# Nanobody recognition of a MaoC-like domain

The target is a MaoC-like domain-containing protein from Actinomycetes.

Target sequence: MTTSPRSQAASAPPPGPVVLDVTPDLVARWADVVDDHNPLHLDPQFAAGTPFGAPIAHGSLVFALACDAAQAAGAGDGTLAVRFTAPVPVGSRLVVGTGPDGAPDVRCGADQPVRVTLTRRSTS

Starting nanobody, numbered sequentially along the chain: QVQLQESGGGLVQAGGSLRLSCAASGNISDIDEVGWYRQAPGKEREFVAAIFSSGRTFYADSVKGRFTISRDNAKNTVYLQMNSLKPEDTAVYYCASDFGEYWGQGTQVTVSS

Modelled complex:
Amino acid sequence: MTTSPRSQAASAPPPGPVVLDVTPDLVARWADVVDDHNPLHLDPQFAAGTPFGAPIAHGSLVFALACDAAQAAGAGDGTLAVRFTAPVPVGSRLVVGTGPDGAPDVRCGADQPVRVTLTRRSTS
Amino acid sequence: QVQLQESGGGLVQAGGSLRLSCAASGNISDIDEVGWYRQAPGKEREFVAAIFSSGRTFYADSVKGRFTISRDNAKNTVYLQMNSLKPEDTAVYYCASDFGEYWGQGTQVTVSS
């Protein structure tokens, strides 16, 4: 029996998937946080002329969600490597969970907009 | 963090051709999307062309049939071949990657009549 925080508190359930609506307000607030107001993320008329058809979330927002999920799963000391593989349109819904190897699993409908590889940090 | 650098802009007569290059600091094979955008003086920025890691390409209607986007992973570069240039193509051309996360500084293209 360890004296870890988990053993001293009631056993926490495994984190369930986080569901997040990617709203225009969320993306606008994120733009302020990261100081990135590119019209690709914020301007529906600009974005309508692109292959994406609508404004898309910042990659940094999607990455931050993956980091939060890794921390919630007890892997916050690890290193995340991410590859952006699809856009996340404003108005879509993200489901952020944990894959079989413990890495964050980010879904947008049938798409996986980011592929995440988790490397656990060595304690030595 | 990806750094992008455009090159190949310049002055060309209408009907002529130019090839723009977008060189990436990272490994371009790890970049799933690269796009070209342009902005003429006094006009809104507009989409020109995009290429995905799958090889799929997309073009604005105004350039379809005249411009070709391509990717050379060995040279870590995306190209925009611009043929049959018109004065209306005069603009600063920007490349962008990672779904608009990173942008280059731009290269001027001027098409004289």

Every structure and binding outcome described here is a computational prediction, not a measurement.

1. The binder's aspartate 32 changes to asparagine in CDR1, and serine 53 to tyrosine in CDR2. Computed binding goes up sharply, making this candidate the baseline. Asn32 gives up a salt bridge to target Arg83 but hydrogen bonds to the backbone of target Val82 and Phe84. Where Ser53 only grazed Arg83, Tyr53 lies against it and forms a backbone-to-backbone hydrogen bond with Phe84. Better pairing with this target strand plausibly outweighs the lost charge pair, although the pose also shifts and neither edit can be credited alone.

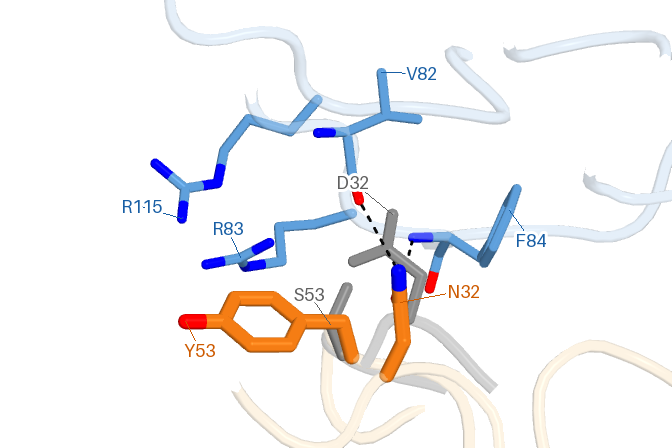
Aspartate 32 to asparagine and serine 53 to tyrosine near target Val82, Arg83 and Phe84, with the old binder overlaid on the new pose (old side chains gray, new orange, target blue). Throughout, dashed lines are the polar contacts of just the one model drawn; the text goes by what most predictions agree on, which may be fewer bonds.

2. Three CDR3 edits come together: aspartate 98 to tyrosine, glycine 100 to aspartate and glutamate 101 to aspartate. The set is computed to be strongly unfavorable, and no reliable pose emerges. In the baseline, Asp98 rests against target Phe84, while positions 100 and 101 skim target Asp36. Adding a carboxylate near that acid may be costly, as may the bulk of tyrosine.

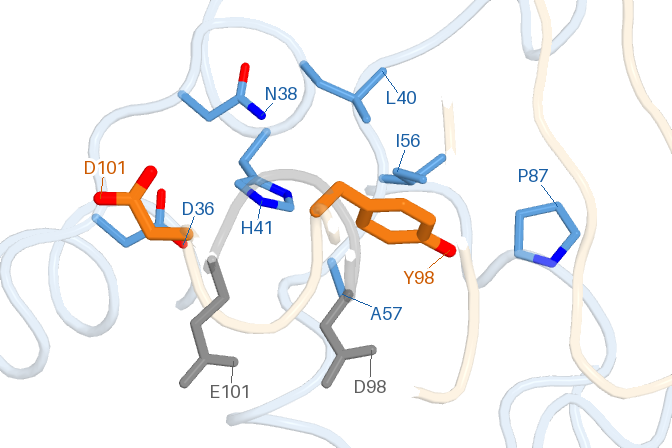
Aspartate 98 to tyrosine and glutamate 101 to aspartate, overlaid on the baseline pose near target Asp36, Asn38 and His41.

3. In CDR2, the edits are phenylalanine 58 to isoleucine and tyrosine 59 to isoleucine. Computed binding goes down steeply, leaving the binder's placement uncertain. Tyr59 hardly reaches the target, but Phe58 contacts target Pro51, Phe52 and Pro87. Flat aromatic rings stack well against prolines, and a branched side chain may be a poor substitute.

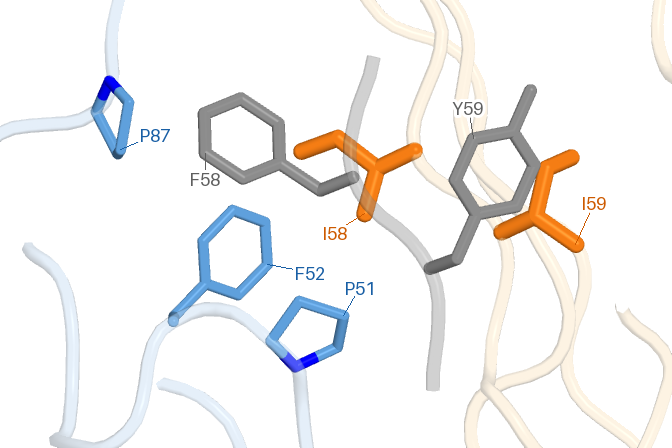
Phenylalanine 58 and tyrosine 59, each changed to isoleucine, with target Pro51, Phe52 and Pro87.

4. This candidate takes tyrosine 53 to histidine, phenylalanine 99 to tyrosine and glycine 100 to arginine. It is computed to be highly unfavorable, with no dependable pose. The baseline's Phe99 nestles among target His41, Ile56, Gly59 and Phe84, and its backbone hydrogen bonds to Asn38 and His41. An added hydroxyl or a large neighbor could crowd that site, while His53 may cover target Arg83 less well.

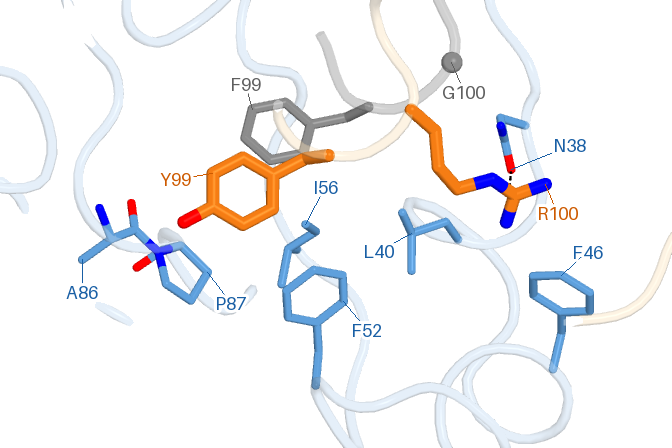
Phenylalanine 99 to tyrosine and glycine 100 to arginine, with target Asn38, Leu40, Ile56 and Pro87.

5. The edits are asparagine 32 to aspartate and, in CDR2, phenylalanine 52 to methionine and arginine 56 to asparagine. Computed binding goes far down, and the complex cannot be modelled with confidence. Asn56 cannot keep the salt bridge from Arg56 to target Asp111, and Asp32 lacks an amide to donate hydrogen bonds to the target strand. The binder's Phe52 had touched target Phe52 and residues 84 to 87. These effects cannot be separated.

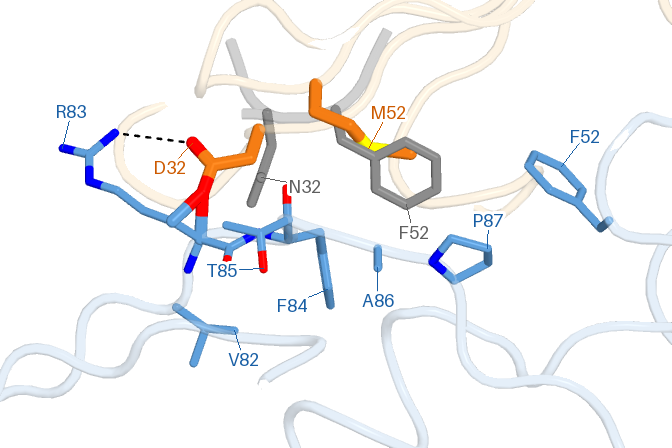
Asparagine 32 to aspartate and phenylalanine 52 to methionine, with target Phe52 and Val82 through Pro87.

6. Within CDR2, phenylalanine 52 goes to tryptophan, serine 54 to asparagine and arginine 56 to lysine. The combination is computed to be very unfavorable, and its pose is unresolved. Ser54 had hydrogen bonded to the backbone of target Thr85. Lysine retains the charge that pairs with target Asp111, though with different geometry, and tryptophan may be too large for the space beside target residues 84 to 87.

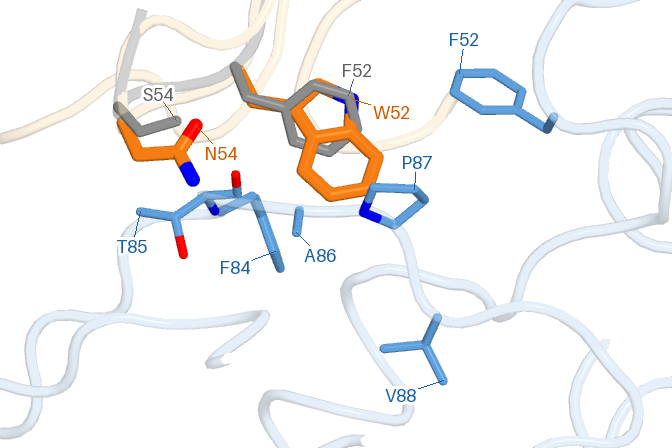
Phenylalanine 52 to tryptophan and serine 54 to asparagine, overlaid on the baseline pose near target Phe84 through Pro87.

7. Next come phenylalanine 52 to tryptophan, tyrosine 53 to leucine and phenylalanine 58 to isoleucine. Computed binding goes down heavily, again without a trustworthy pose. The candidate replaces three rings that together contact target Arg83, Pro51, Pro87 and their neighbors. All three replacements are hydrophobic, which suggests that shape matters here as well as nonpolar character.

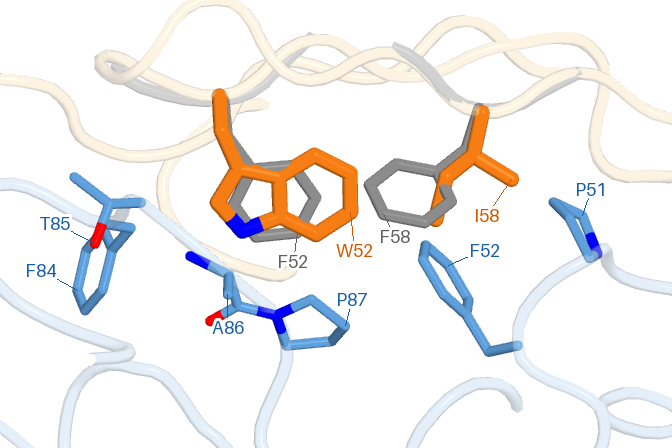
Phenylalanine 52 to tryptophan and phenylalanine 58 to isoleucine, overlaid on the baseline pose near target Pro51, Phe52 and Pro87.

8. Isoleucine 28 to leucine in CDR1 accompanies phenylalanine 52 to methionine and serine 54 to asparagine. Computed binding goes up, and this becomes the baseline. Position 28 makes no lasting target contact in either form. Met52 keeps target Phe84, Thr85 and Ala86 but leaves target Phe52 and Pro87, while Asn54 touches Thr85 without serine's hydrogen bond. The binder's Phe99 picks up Pro87 and loses some other contacts. These changes do not readily explain the gain. Met52 and Asn54 each appeared in an earlier setback, so their effect evidently depends on the accompanying edits.

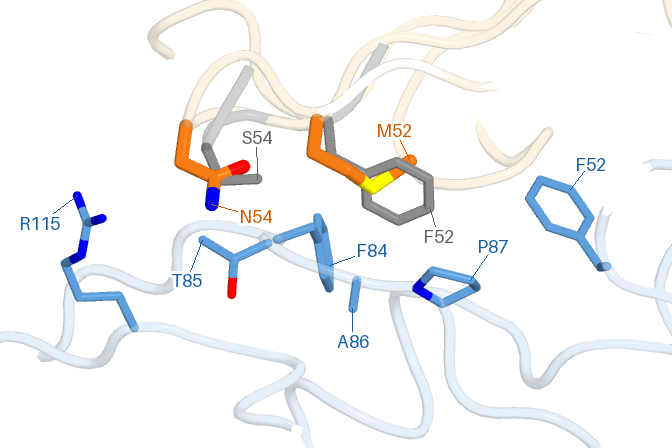
Phenylalanine 52 to methionine and serine 54 to asparagine, with target Phe52 and Phe84 through Pro87.

9. The binder receives asparagine 32 to aspartate and tyrosine 53 to tryptophan. The pair is computed to be strongly unfavorable. Asp32 forms a salt bridge with target Arg83, but the binder's Asp30 loses its own, so the charge pair merely moves. The hydrogen bond to the target Val82 backbone disappears, and the binder's Glu33 and Met52 leave target Phe84. Trp53 still lies against Arg83. A poorer fit along the strand may explain the loss, despite new contacts elsewhere.

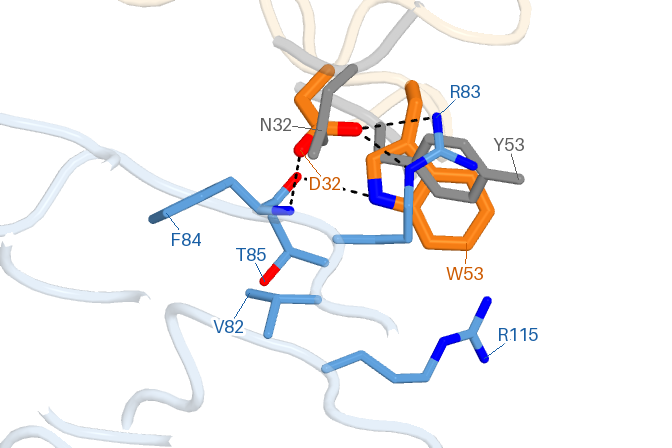
Asparagine 32 to aspartate and tyrosine 53 to tryptophan, with target Val82, Arg83 and Phe84.

10. In CDR3, aspartate 98 changes to glutamate and glutamate 101 to proline. Computed binding goes down substantially. Glu98 trades contact with target Phe84 for a backbone hydrogen bond to target Gly59, and Pro101 touches target Asp36 without the former charge repulsion. Farther away, the binder loses the Tyr53 backbone bond to Phe84 and the Arg56 salt bridge to Asp111. A reshaped CDR3 may be disturbing the rest of the interface.

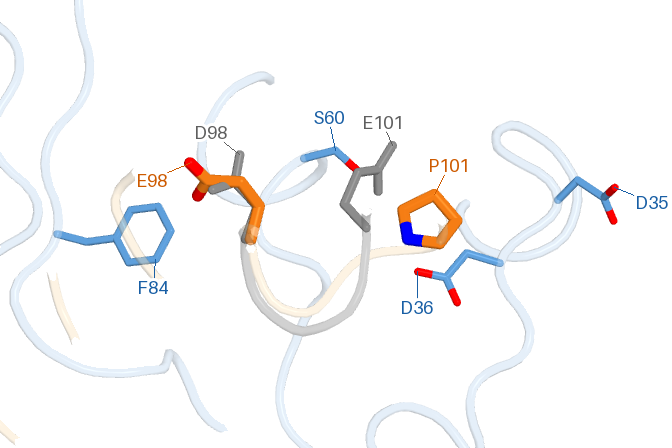
Aspartate 98 to glutamate and glutamate 101 to proline, with target Asp36, Ser60 and Phe84.

11. This candidate combines tyrosine 53 to lysine, phenylalanine 58 to threonine and tyrosine 59 to arginine. It is computed to be highly unfavorable, and no convincing pose is found. Lys53 puts a positive charge where a ring lay against target Arg83. The small, polar Thr58 probably cannot span target Pro51, Phe52 and Pro87.

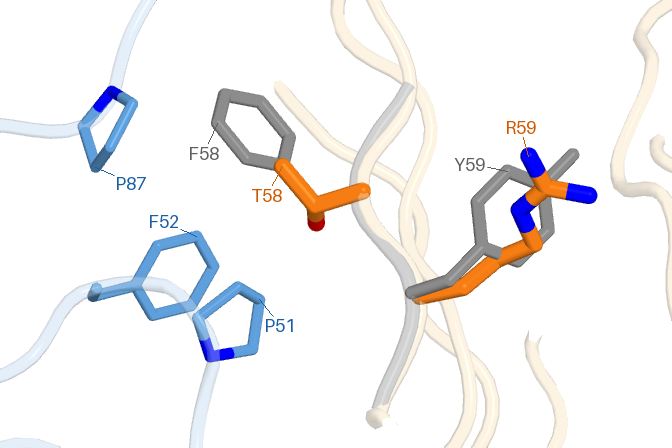
Phenylalanine 58 to threonine and tyrosine 59 to arginine, overlaid on the baseline pose near target Pro51, Phe52 and Pro87.

12. The edits are asparagine 32 to aspartate, asparagine 54 to aspartate and glutamate 101 to glutamine. Computed binding goes down sharply, with the pose left in doubt. Gln101 removes a like charge near target Asp36, but two neutral amides become acids, beside target Val82 to Phe84 and Thr85. Carboxylates are costly to strip of water and cannot donate hydrogen bonds to backbone carbonyls, which may outweigh that relief.

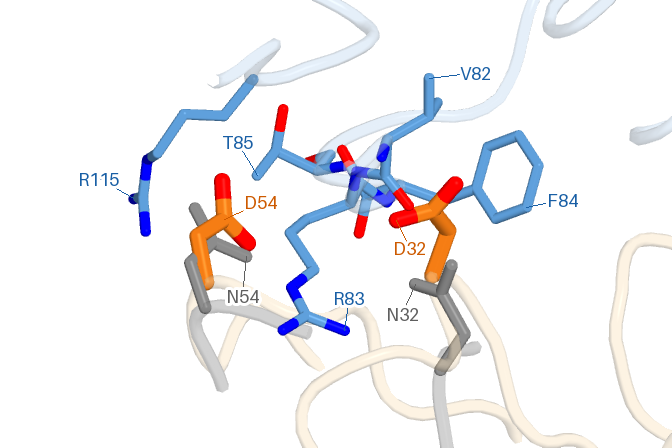
Asparagines 32 and 54, each changed to aspartate, overlaid on the baseline pose near target Val82 through Thr85.

13. Asparagine 54 to valine joins phenylalanine 58 to tyrosine and glutamate 101 to serine. The result is computed to be very unfavorable and yields no reliable pose. Val54 brings a branched side chain next to target Thr85, and Ser101 removes the charge near target Asp36. Tyr58 keeps its ring, but the hydroxyl may not suit the nonpolar patch around target Pro51 and Pro87. The cause remains open.

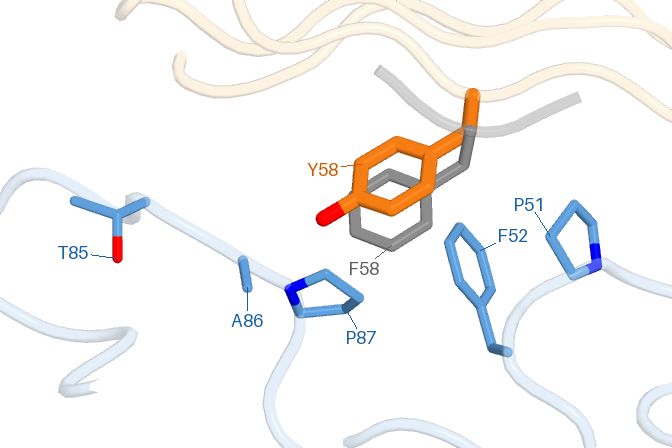
Phenylalanine 58 to tyrosine, with target Pro51, Phe52 and Pro87.

14. Aspartate 30 goes to tyrosine in CDR1, and aspartate 98 to serine in CDR3. Computed binding goes down by a wide margin. Tyr30 rests on target Arg83 and hydrogen bonds to the Val82 backbone, but forfeits the salt bridge to Arg83. Ser98 only brushes target Phe84, which Asp98 contacted fully. Either loss could be responsible.

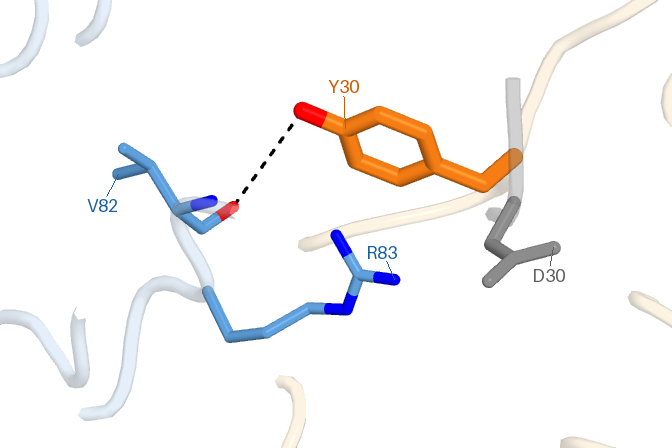
Aspartate 30 to tyrosine, with target Val82 and Arg83.

15. In CDR3, glycine 100 changes to asparagine and glutamate 101 to alanine. Computed binding goes up, and both edits enter the baseline. Gly100 made only glancing contact, whereas Asn100 settles against target Asn38 and Leu40 and hydrogen bonds to Asn38 through the backbone. Ala101 removes the repulsion with target Asp36, and the binder's Tyr53 gains a hydrogen bond to target Arg83. Added contact and charge relief may both help, although charge removal did not rescue earlier candidates.

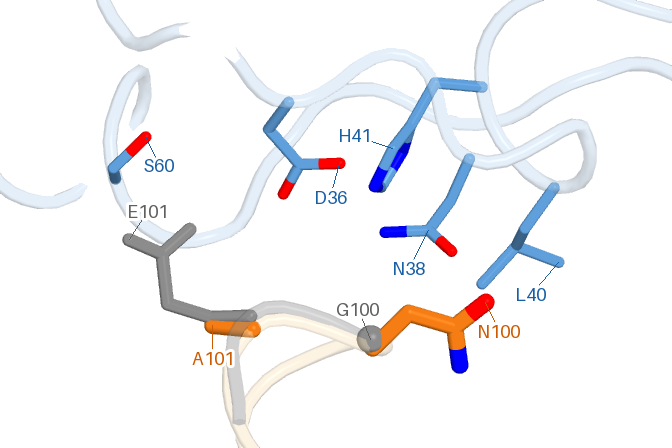
Glycine 100 to asparagine and glutamate 101 to alanine, with target Asp36, Asn38 and Leu40.

16. Asparagine 32 to aspartate and tyrosine 53 to tryptophan are applied to this baseline. Computed binding goes far down, and the pose is no longer dependable. The edits remove the amide beside the backbone of target Val82 and Phe84, and the phenol against Arg83. As in candidate 9, a poorer fit to the strand is the likely cause.

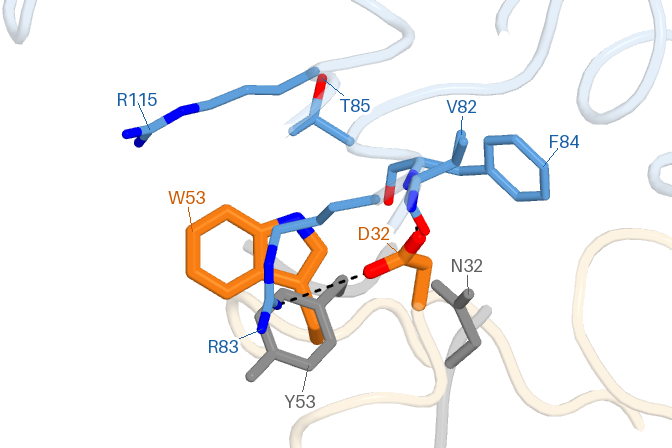
Asparagine 32 to aspartate and tyrosine 53 to tryptophan, with target Val82 through Thr85.

The best design is candidate 15, which also carries the edits of candidates 1 and 8. Its interface is confidently modelled, and its computed binding is far above that of the start.

Final sequence: QVQLQESGGGLVQAGGSLRLSCAASGNLSDINEVGWYRQAPGKEREFVAAIMYNGRTFYADSVKGRFTISRDNAKNTVYLQMNSLKPEDTAVYYCASDFNAYWGQGTQVTVSS

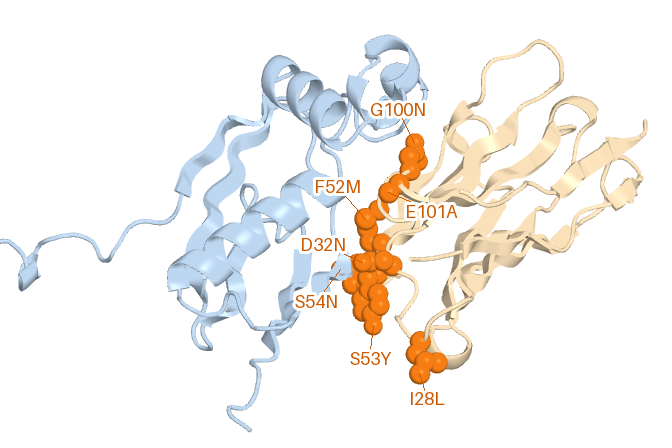
The final complex, with the target pale blue, the binder pale orange and side chains that differ from the start as orange spheres.

The predictions favor a binder that grips the target's Val82 to Phe84 strand with a neutral amide at position 32 and tyrosine at 53, while Asp30 pairs with target Arg83 and Arg56 with target Asp111. Nonpolar binder side chains carry much of the rest: Phe58 and framework Phe47 around target Pro51 and Phe52, framework Tyr37 on Phe46, Met52 along Phe84 to Ala86, and Phe99 among Ile56, Phe84 and Pro87. In CDR3, they favor keeping Asp98 against target Phe84, with Asn100 beside target Asn38 and Leu40 and a small, neutral Ala101 near target Asp36.

They disfavor designs that restore aspartate at binder position 32, put tryptophan at 52, or replace Tyr53, Arg56, Phe58 or Asp98. Because every candidate combines edits, these preferences are inferred from patterns and do not establish any single residue's effect.